# Editing a minibinder against a DUF1273 domain-containing protein

The target is a DUF1273 domain-containing protein.

Target sequence: MKICVTGHRPNKMYGYDIYNRQWSELKNKFKELLVENICDEAITGMALGVDTVFALAVLELKEEWYDIKLHCAIPCKNHSCKWIKESVDLYNDILSKADTVKLVSDEEYKPWLMQKRNEYMVDLADKVIAVWDGSKGGTGNCVRYAGKCGKEIIRIVP

Starting binder: NNFKRKQKRYLSLHRQLQVLKRMKEANPGNTKIRKAISKQQEKIGKQYKKALKILRRMNKRRMAAKKRHKHQ

Here is the predicted structure of the unmutated complex.
């Protein structure tokens, strides 16, 4: 069972302190969903916010006797280049602990590469966890693609 | 039916590991108690990994069978 995640950036969610109570509750929800769905590989795009918190949930499960692989799908070469130092440090730490890392496009940032990465993840996954308020945007586009592909969608409303 | 029974055992082992984790967190300075909890975590953790492997194998067969019926 392969499960990928899609969801909003911090500004649309619980802010930039990903260790706050709301983010921690989401992380615990991810852990329970992964266990309940017998996930053996979790797939994240490593964007700030939902993607990062999902990766942290997977890394915690690996330390709790849950045999799970983390696959990180990176959209482009300079994905984190504009992020603050703390976010870059966490990003690199997560990548160092991942089982596999895929650079989906061997080029520098372009807006359409985010959706290309999302489609790669959805194509690999059996199920999609979507943290989505129903609004238009990158998360909505990913959910629409997953629906077109006939993937089961587990929605969490923020 | 067999899947449901094995899933129930698997989730029970998961809950036991969560309880042990909370007990360990409640005893940050007690080395003796923490070692005892860690020993139990390893014992239950091995059973949990075996139960998980069985369920993953069964689930993979179920998903493959579902695919064949969908395309017939």
């Amino acid at each position: 069972m392969k499960i990928c995640v899609t969801g909003h950036r911090p500004n649309k969610m619980y802010g930039y302190d990903i260790y706050n109570r709301q983010w921690s509750e989401l992380k615990n929800k991810f852990k329970e969903l992964l266990v309940e769905n017998i996930c053996d590989e979790a797939i994240t795009g490593m964007a700030l916010g939902v993607d990062t918190v999902f990766a942290l949930a997977v890394l915690e499960l690996k330390e709790e006797w849950y045999d799970i692989k983390l696959h990180c799908a990176i959209p482009c070469k300079n994905h984190s280049c504009k992020w603050i130092k703390e976010s870059v440090d966490l990003y690199n730490d997560i990548l160092s602990k991942a089982d596999t890392v895929k650079l989906v496009s061997d080029e520098e940032y372009k807006p359409w590469l985010m959706q290309k990465r999302n489609e790669y993840m959805v194509d690999l996954a059996d199920k999609v966890i979507a943290v989505w308020d129903g609004s238009k945007g990158g998360t909505g586009n990913c959910v629409r693609y997953a629906g077109k592909c006939g993937k089961e969608i587990i929605r969490i409303v923020p | 039916n067999n899947f449901k029974r094995k899933q129930k055992r698997y989730l029970s082992l998961h809950r036991q590991l969560q309880v042990l984790k909370r007990m360990k967190e409640a005893n940050p300075g007690n080395t003796k108690i923490r070692k005892a909890i860690s020993k139990q975590q390893e014992k239950i953790g091995k059973q949990y990994k075996k139960a998980l492997k069985i369920l993953r194998r069964m689930n993979k067969r179920r998903m493959a069978a579902k695919k064949r019926h969908k395309h017939q």

All structures and binding outcomes here were predicted by computer, and none was measured.

## Q41F/Y48L

On the binder's second helix, Q41 rested against target W65, and Y48 against target W65 and Y66. The predicted effect of Q41F/Y48L on binding was severely detrimental, so the starting binder remained the parent sequence. F41 found no lasting contact, and L48 reached only W65. A looser hold on this aromatic loop may have been responsible, but the variant could not separate the two edits.

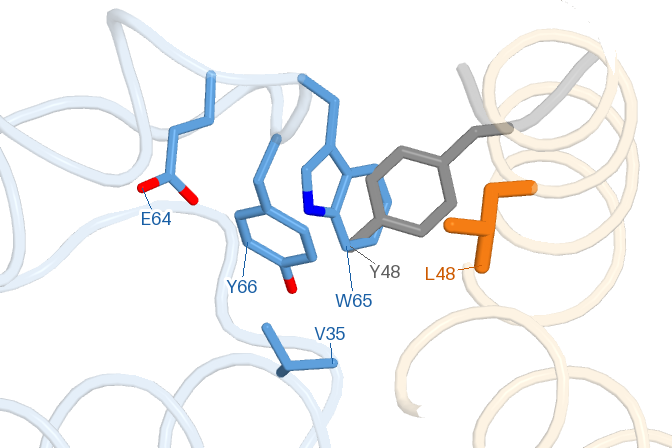
Y48L near target V35, E64, W65 and Y66, with the old side chain in gray, the new one in orange and target residues in blue. Here and below, any dashes link polar atoms that lie close in one sampled model; a bond that most other predictions lack is treated as absent in the text.

## K21F

K21, on the binder's first helix, formed a salt bridge with target E64 while sitting near the like-charged target K31. So here's the deal with K21F: it was predicted to bind far worse, and was dropped. It could not be placed reliably on the target. Phenylalanine cannot pair with a carboxylate, and that loss probably outweighed any relief from repulsion.

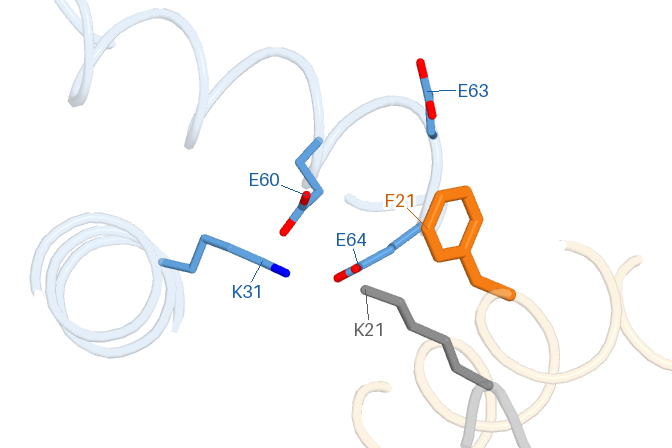
K21F beside target K31, E60, E63 and E64.

## G45L/R56H

In the second helix, G45 grazed target W65. R56 lay against target I38 and D40, hydrogen-bonded to the backbone of C39 and D67, and made a salt bridge with D67. If G45L/R56H were made, binding would probably be compromised, so the parent sequence stayed.

H56 still touched I38 and D40 but lacked arginine's polar bonds. L45 met W65, while binder Q41 and K49 lost it. Crowding at 45 or the shorter, mostly neutral histidine could each explain the decline.

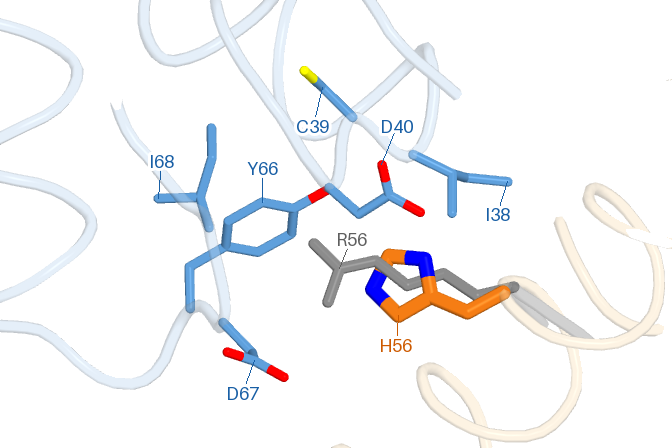
R56H among target I38, C39, D40 and D67.

## R56E

This edit reversed the charge of the binder arginine facing target D40 and D67. Put simply, R56E was predicted to make the binder stick far less tightly, and it was discarded. No dependable bound arrangement emerged. Glutamate cannot donate arginine's hydrogen bonds, and the two aspartates likely repelled it.

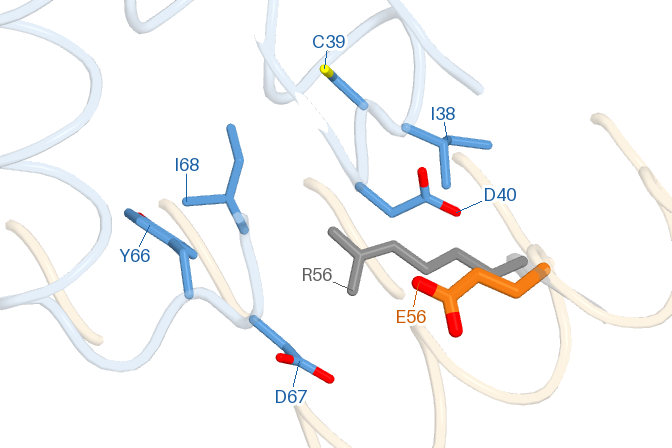
R56E facing target C39, D40 and D67.

## L52I

Binder L52, in the second helix, leaned on target Y66. Versus the parent sequence, L52I was probably the weaker binder, and it was not kept. I52 still touched Y66, and binder Y10 even gained a hydrogen bond to that residue, so the contacts did not explain the result. Isoleucine branches close to the backbone, which may suit this helical position less well.

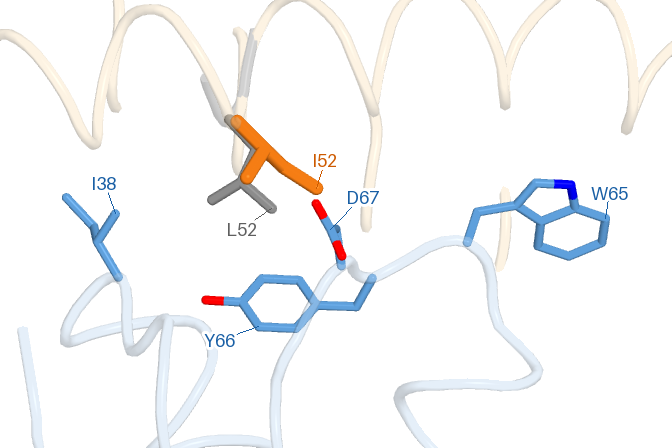
L52I near target I38, W65, Y66 and D67.

## Y10F/M63E

Y10, in the binder's first helix, touched target V35 and Y66 and hydrogen-bonded to the V35 backbone. M63, in the second, lay against target D126. I'd call Y10F/M63E a heavy loser for predicted binding, and neither edit was carried forward. Its placement on the target was uncertain. Removing the tyrosine hydroxyl and putting an acid beside D126 were both plausible causes, and neither was tested alone.

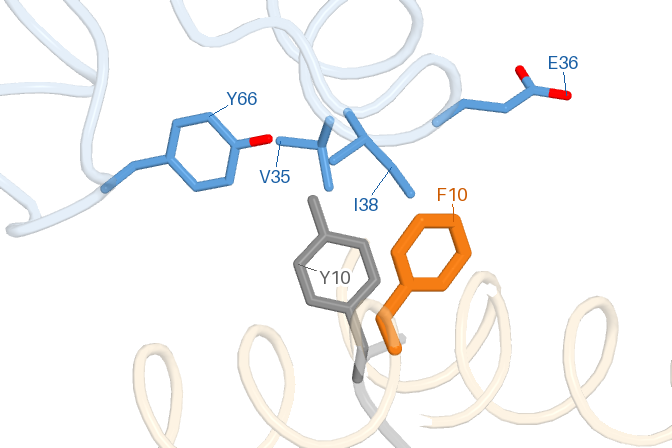
Y10F beside target V35, E36, I38 and Y66.

## N59Q

N59, on the binder's second helix, only brushed target M1. The predicted effect of N59Q on binding was favorable, and this variant became the parent sequence. Q59 settled against M1 and hydrogen-bonded to the backbone of target N37. The extra methylene probably let the same amide group reach a partner that asparagine could not.

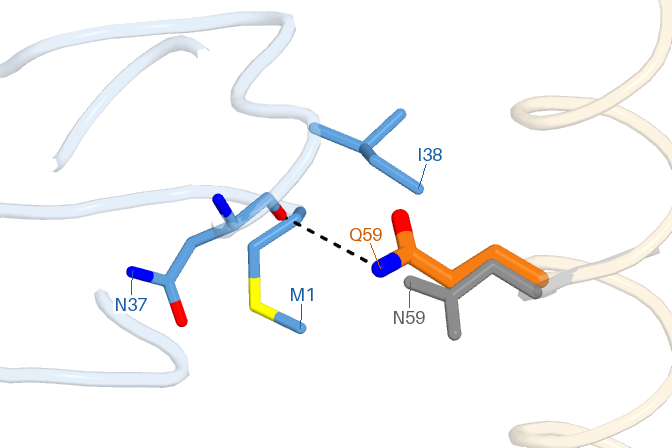
N59Q near target M1, N37 and I38.

## Y48L

Binder Y48, which touched target W65 and Y66, was now edited alone. This variant was predicted to bind about the same, so the parent sequence kept tyrosine. L48 touched only Y66. Elsewhere, binder H14 lost its hydrogen bond to target E32, while binder K21 gained a salt bridge with target E60.

A smaller hydrophobic residue apparently sufficed at 48. That cast suspicion on Q41F, or the combination, in the first variant, although the parent sequence had since changed.

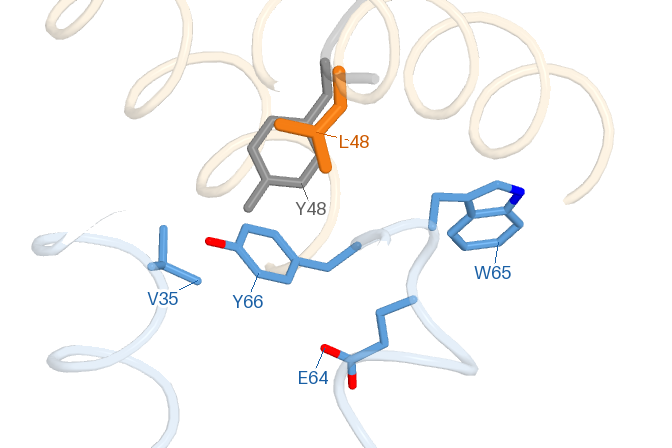
Y48L beside target V35, E64, W65 and Y66.

## G45W

Binder G45, with no side chain, made only glancing contact with target W65. If G45W were made, binding would probably be badly compromised, so glycine stayed. W45 touched W65, but binder Y48 and K49 lost their contacts with it. As with leucine earlier, the added bulk seemed to take up room that the target's tryptophan needed to nestle against the helix.

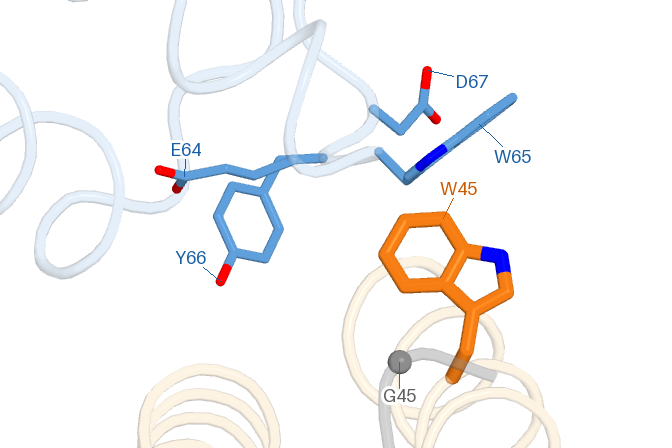
G45W near target E64, W65, Y66 and D67.

## F3V

F3, near the start of the binder's first helix, rested on target I38. Put simply, F3V was predicted to stick just as before, and it was not adopted. V3 made no persistent contact, while binder R56 picked up I38. The phenylalanine was probably dispensable because other binder residues also covered that side chain.

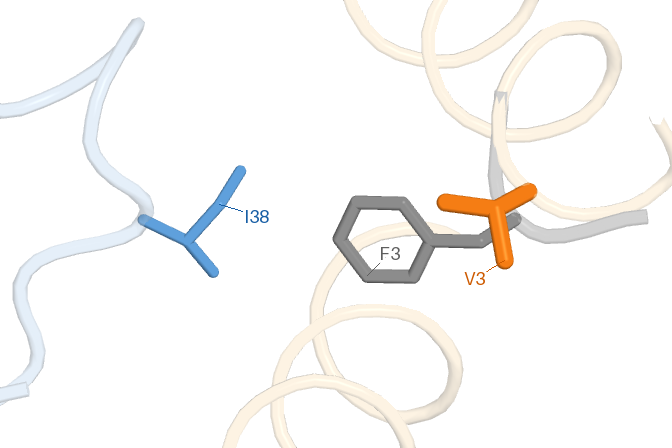
F3V near target I38.

## R56D

Binder R56 touched target D40, bonded to the C39 and D67 backbone, and paired with the charge of D67. Versus the parent sequence, R56D was probably a much weaker binder, and it was rejected. Like the glutamate variant, it had no trustworthy docked structure. Two acids of different lengths giving the same result pointed to negative charge as the likely problem.

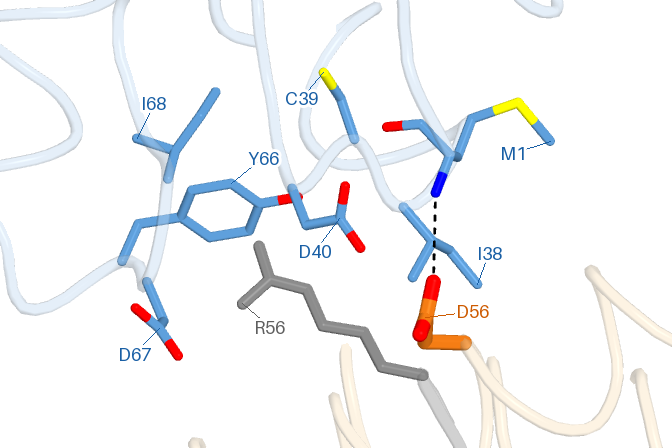
R56D facing target C39, D40 and D67.

## Q7K

Q7, on the binder's first helix, skimmed target E36 and I38. I'd call Q7K a winner for predicted binding, and it joined N59Q in the parent sequence. K7 lay against both residues, formed a salt bridge with E36 and hydrogen-bonded to its backbone. Lysine likely suited the spot because its long carbon chain could make nonpolar contact while its amine met the acidic end of the target's helix.

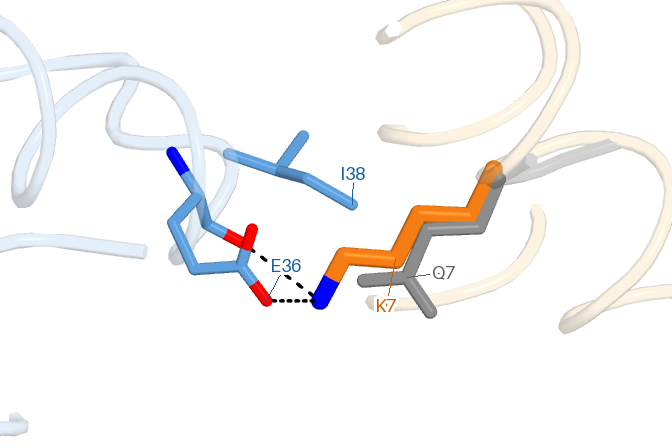
Q7K beside target E36 and I38.

## H14W

In this parent sequence, H14 on the first helix touched target V35. The predicted effect of H14W on binding was detrimental, so it was set aside. W14 reached target K31 as well as V35, and binder L11 gained V35, but binder K7 lost its salt bridge with target E36. The large indole may have nudged the helix out of position, although the contacts offered no clear explanation.

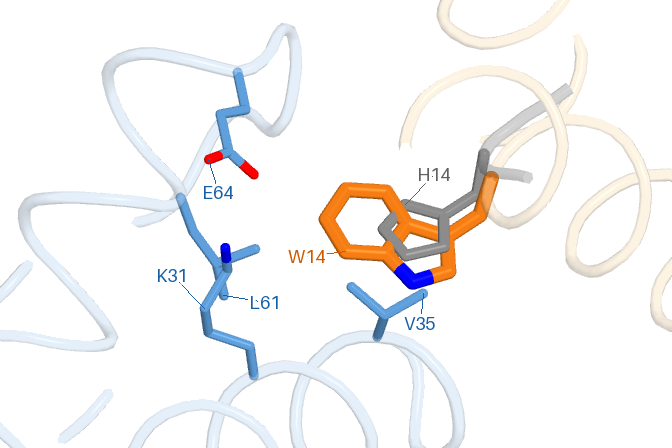
H14W among target K31, V35, L61 and E64.

## Q59I

Binder Q59 touched target M1 and hydrogen-bonded to the target's N37 backbone. Q59I was expected to bind about the same, so glutamine was retained. I59 exchanged those contacts for one with target I38, while binder F3 lost I38 and binder M63 lost target D126. Hydrophobic contact apparently made up for the missing hydrogen bond.

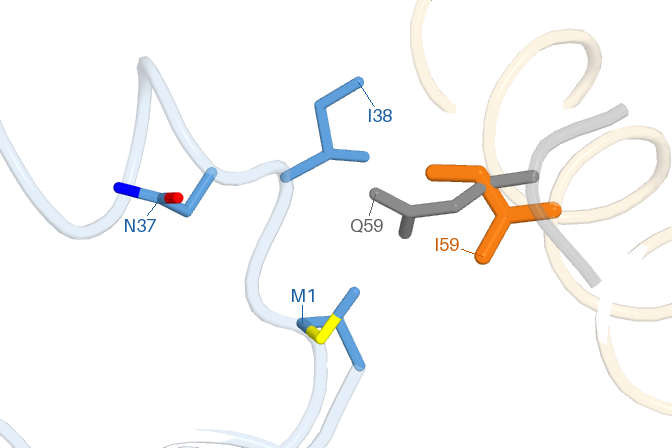
Q59I near target M1, N37 and I38.

## H14F/L52F

Binder H14 touched target V35, and binder L52 touched target Y66. If H14F/L52F were made, binding would probably be improved, and both edits entered the parent sequence.

F14 lay against target E32 and V35, while F52 spread across target I38, C39, D40, Y66 and D67. Binder Y10 gained a hydrogen bond to Y66, and binder Q18 one to target K31. In exchange, K7 lost its salt bridge and R56 its bonds to the target backbone. The flat rings may have fitted better than the bulkier tryptophan at 14 or the branched isoleucine at 52, but neither edit could be credited alone.

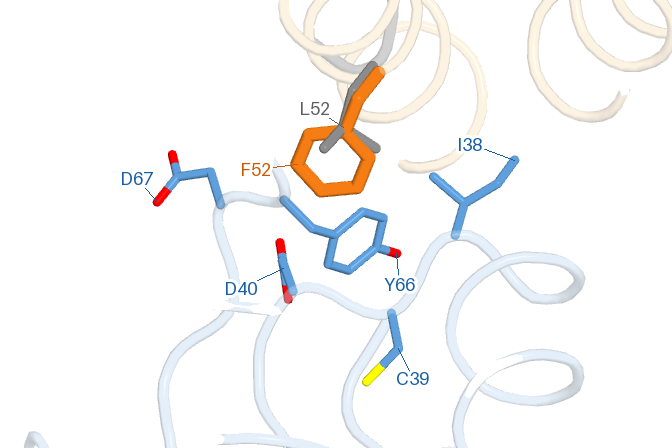
L52F among target I38, C39, D40, Y66 and D67.

## Y48F/R61E

Y48 touched target W65 and Y66, while R61, also on the binder's second helix, had no regular partner on the target. Put simply, Y48F/R61E was predicted to stick about as tightly as before, and the parent sequence stood. F48 kept both contacts and added target V35, binder F14 reached target L61, and E61 stayed unengaged. The tyrosine hydroxyl seemed unnecessary, and the charge reversal was probably tolerated because it lay outside the interface.

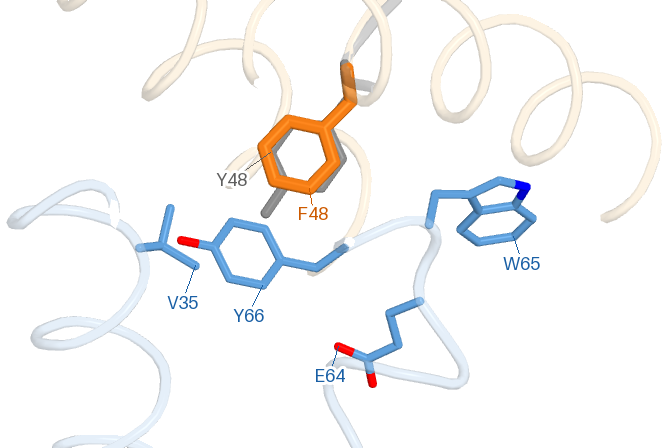
Y48F beside target V35, E64, W65 and Y66.

## Q18R/K21V

On the first helix, Q18 hydrogen-bonded to target K31 and E64, and K21 formed salt bridges with target E60 and E64. Versus the parent sequence, Q18R/K21V was probably a far weaker binder, and it was dropped. R18 paired with target E32 instead, binder F14 lost E32, and V21 made no lasting contact. Losing the lysine was a plausible cause given K21F, though Q18R may also have contributed.

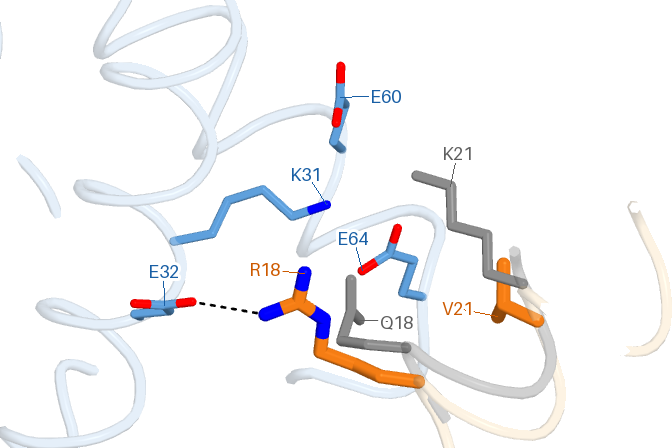
Q18R/K21V near target K31, E32, E60 and E64.

## K70L

K70, at the far end of the binder's second helix, had no stable contact with the target. I'd call K70L neutral for predicted binding, and it was not kept. L70 also stayed clear of the target, which likely explained why its chemistry mattered so little.

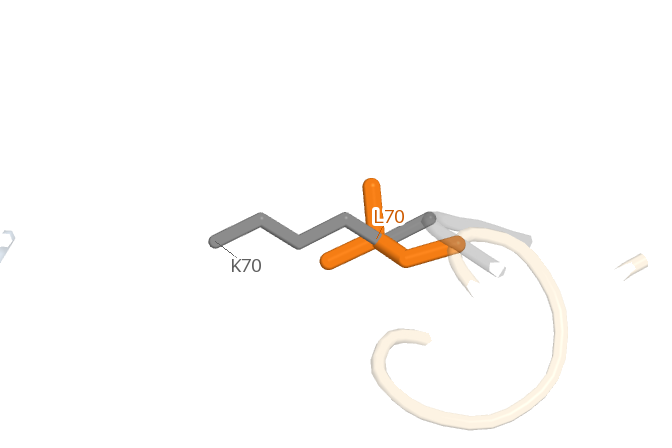
K70L, with no target residue close enough to be drawn.

## The final design

The best design was Q7K/H14F/L52F/N59Q. It was predicted to bind far better than the starting binder, with a confidently modelled interface.

Final binder: NNFKRKKKRYLSLFRQLQVLKRMKEANPGNTKIRKAISKQQEKIGKQYKKAFKILRRMQKRRMAAKKRHKHQ

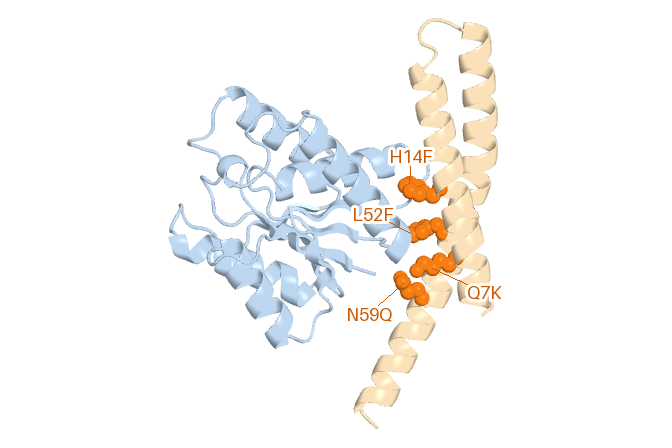
The whole final complex, with the target in pale blue, the binder in pale orange and side chains that differ from the start as orange spheres.

## What this target wants from a binder

The predictions favored a hydrophobic center over target V35, I38, W65 and Y66. Binder Y10 supplied both a ring and hydrogen bonds there, and phenylalanines at 14 and 52 helped as a pair. Position 48 accepted tyrosine, leucine or phenylalanine, while 45 did best as glycine, seemingly leaving room for W65.

Around that center, they favored long, positive side chains facing the target's acids: binder K7 at E36, K21 at E60 and E64, and R56 at D40 and D67. At 59, glutamine reaching the target backbone and isoleucine touching I38 did about equally well. Positions 3, 61 and 70 tolerated the edits tried.

The edits to avoid, by these predictions, were acids at 56, hydrophobic replacements for K21, bulk at 45, tryptophan at 14 and isoleucine at 52. Q41F, Y10F, M63E and Q18R appeared only in losing pairs, so their individual effects remained unknown.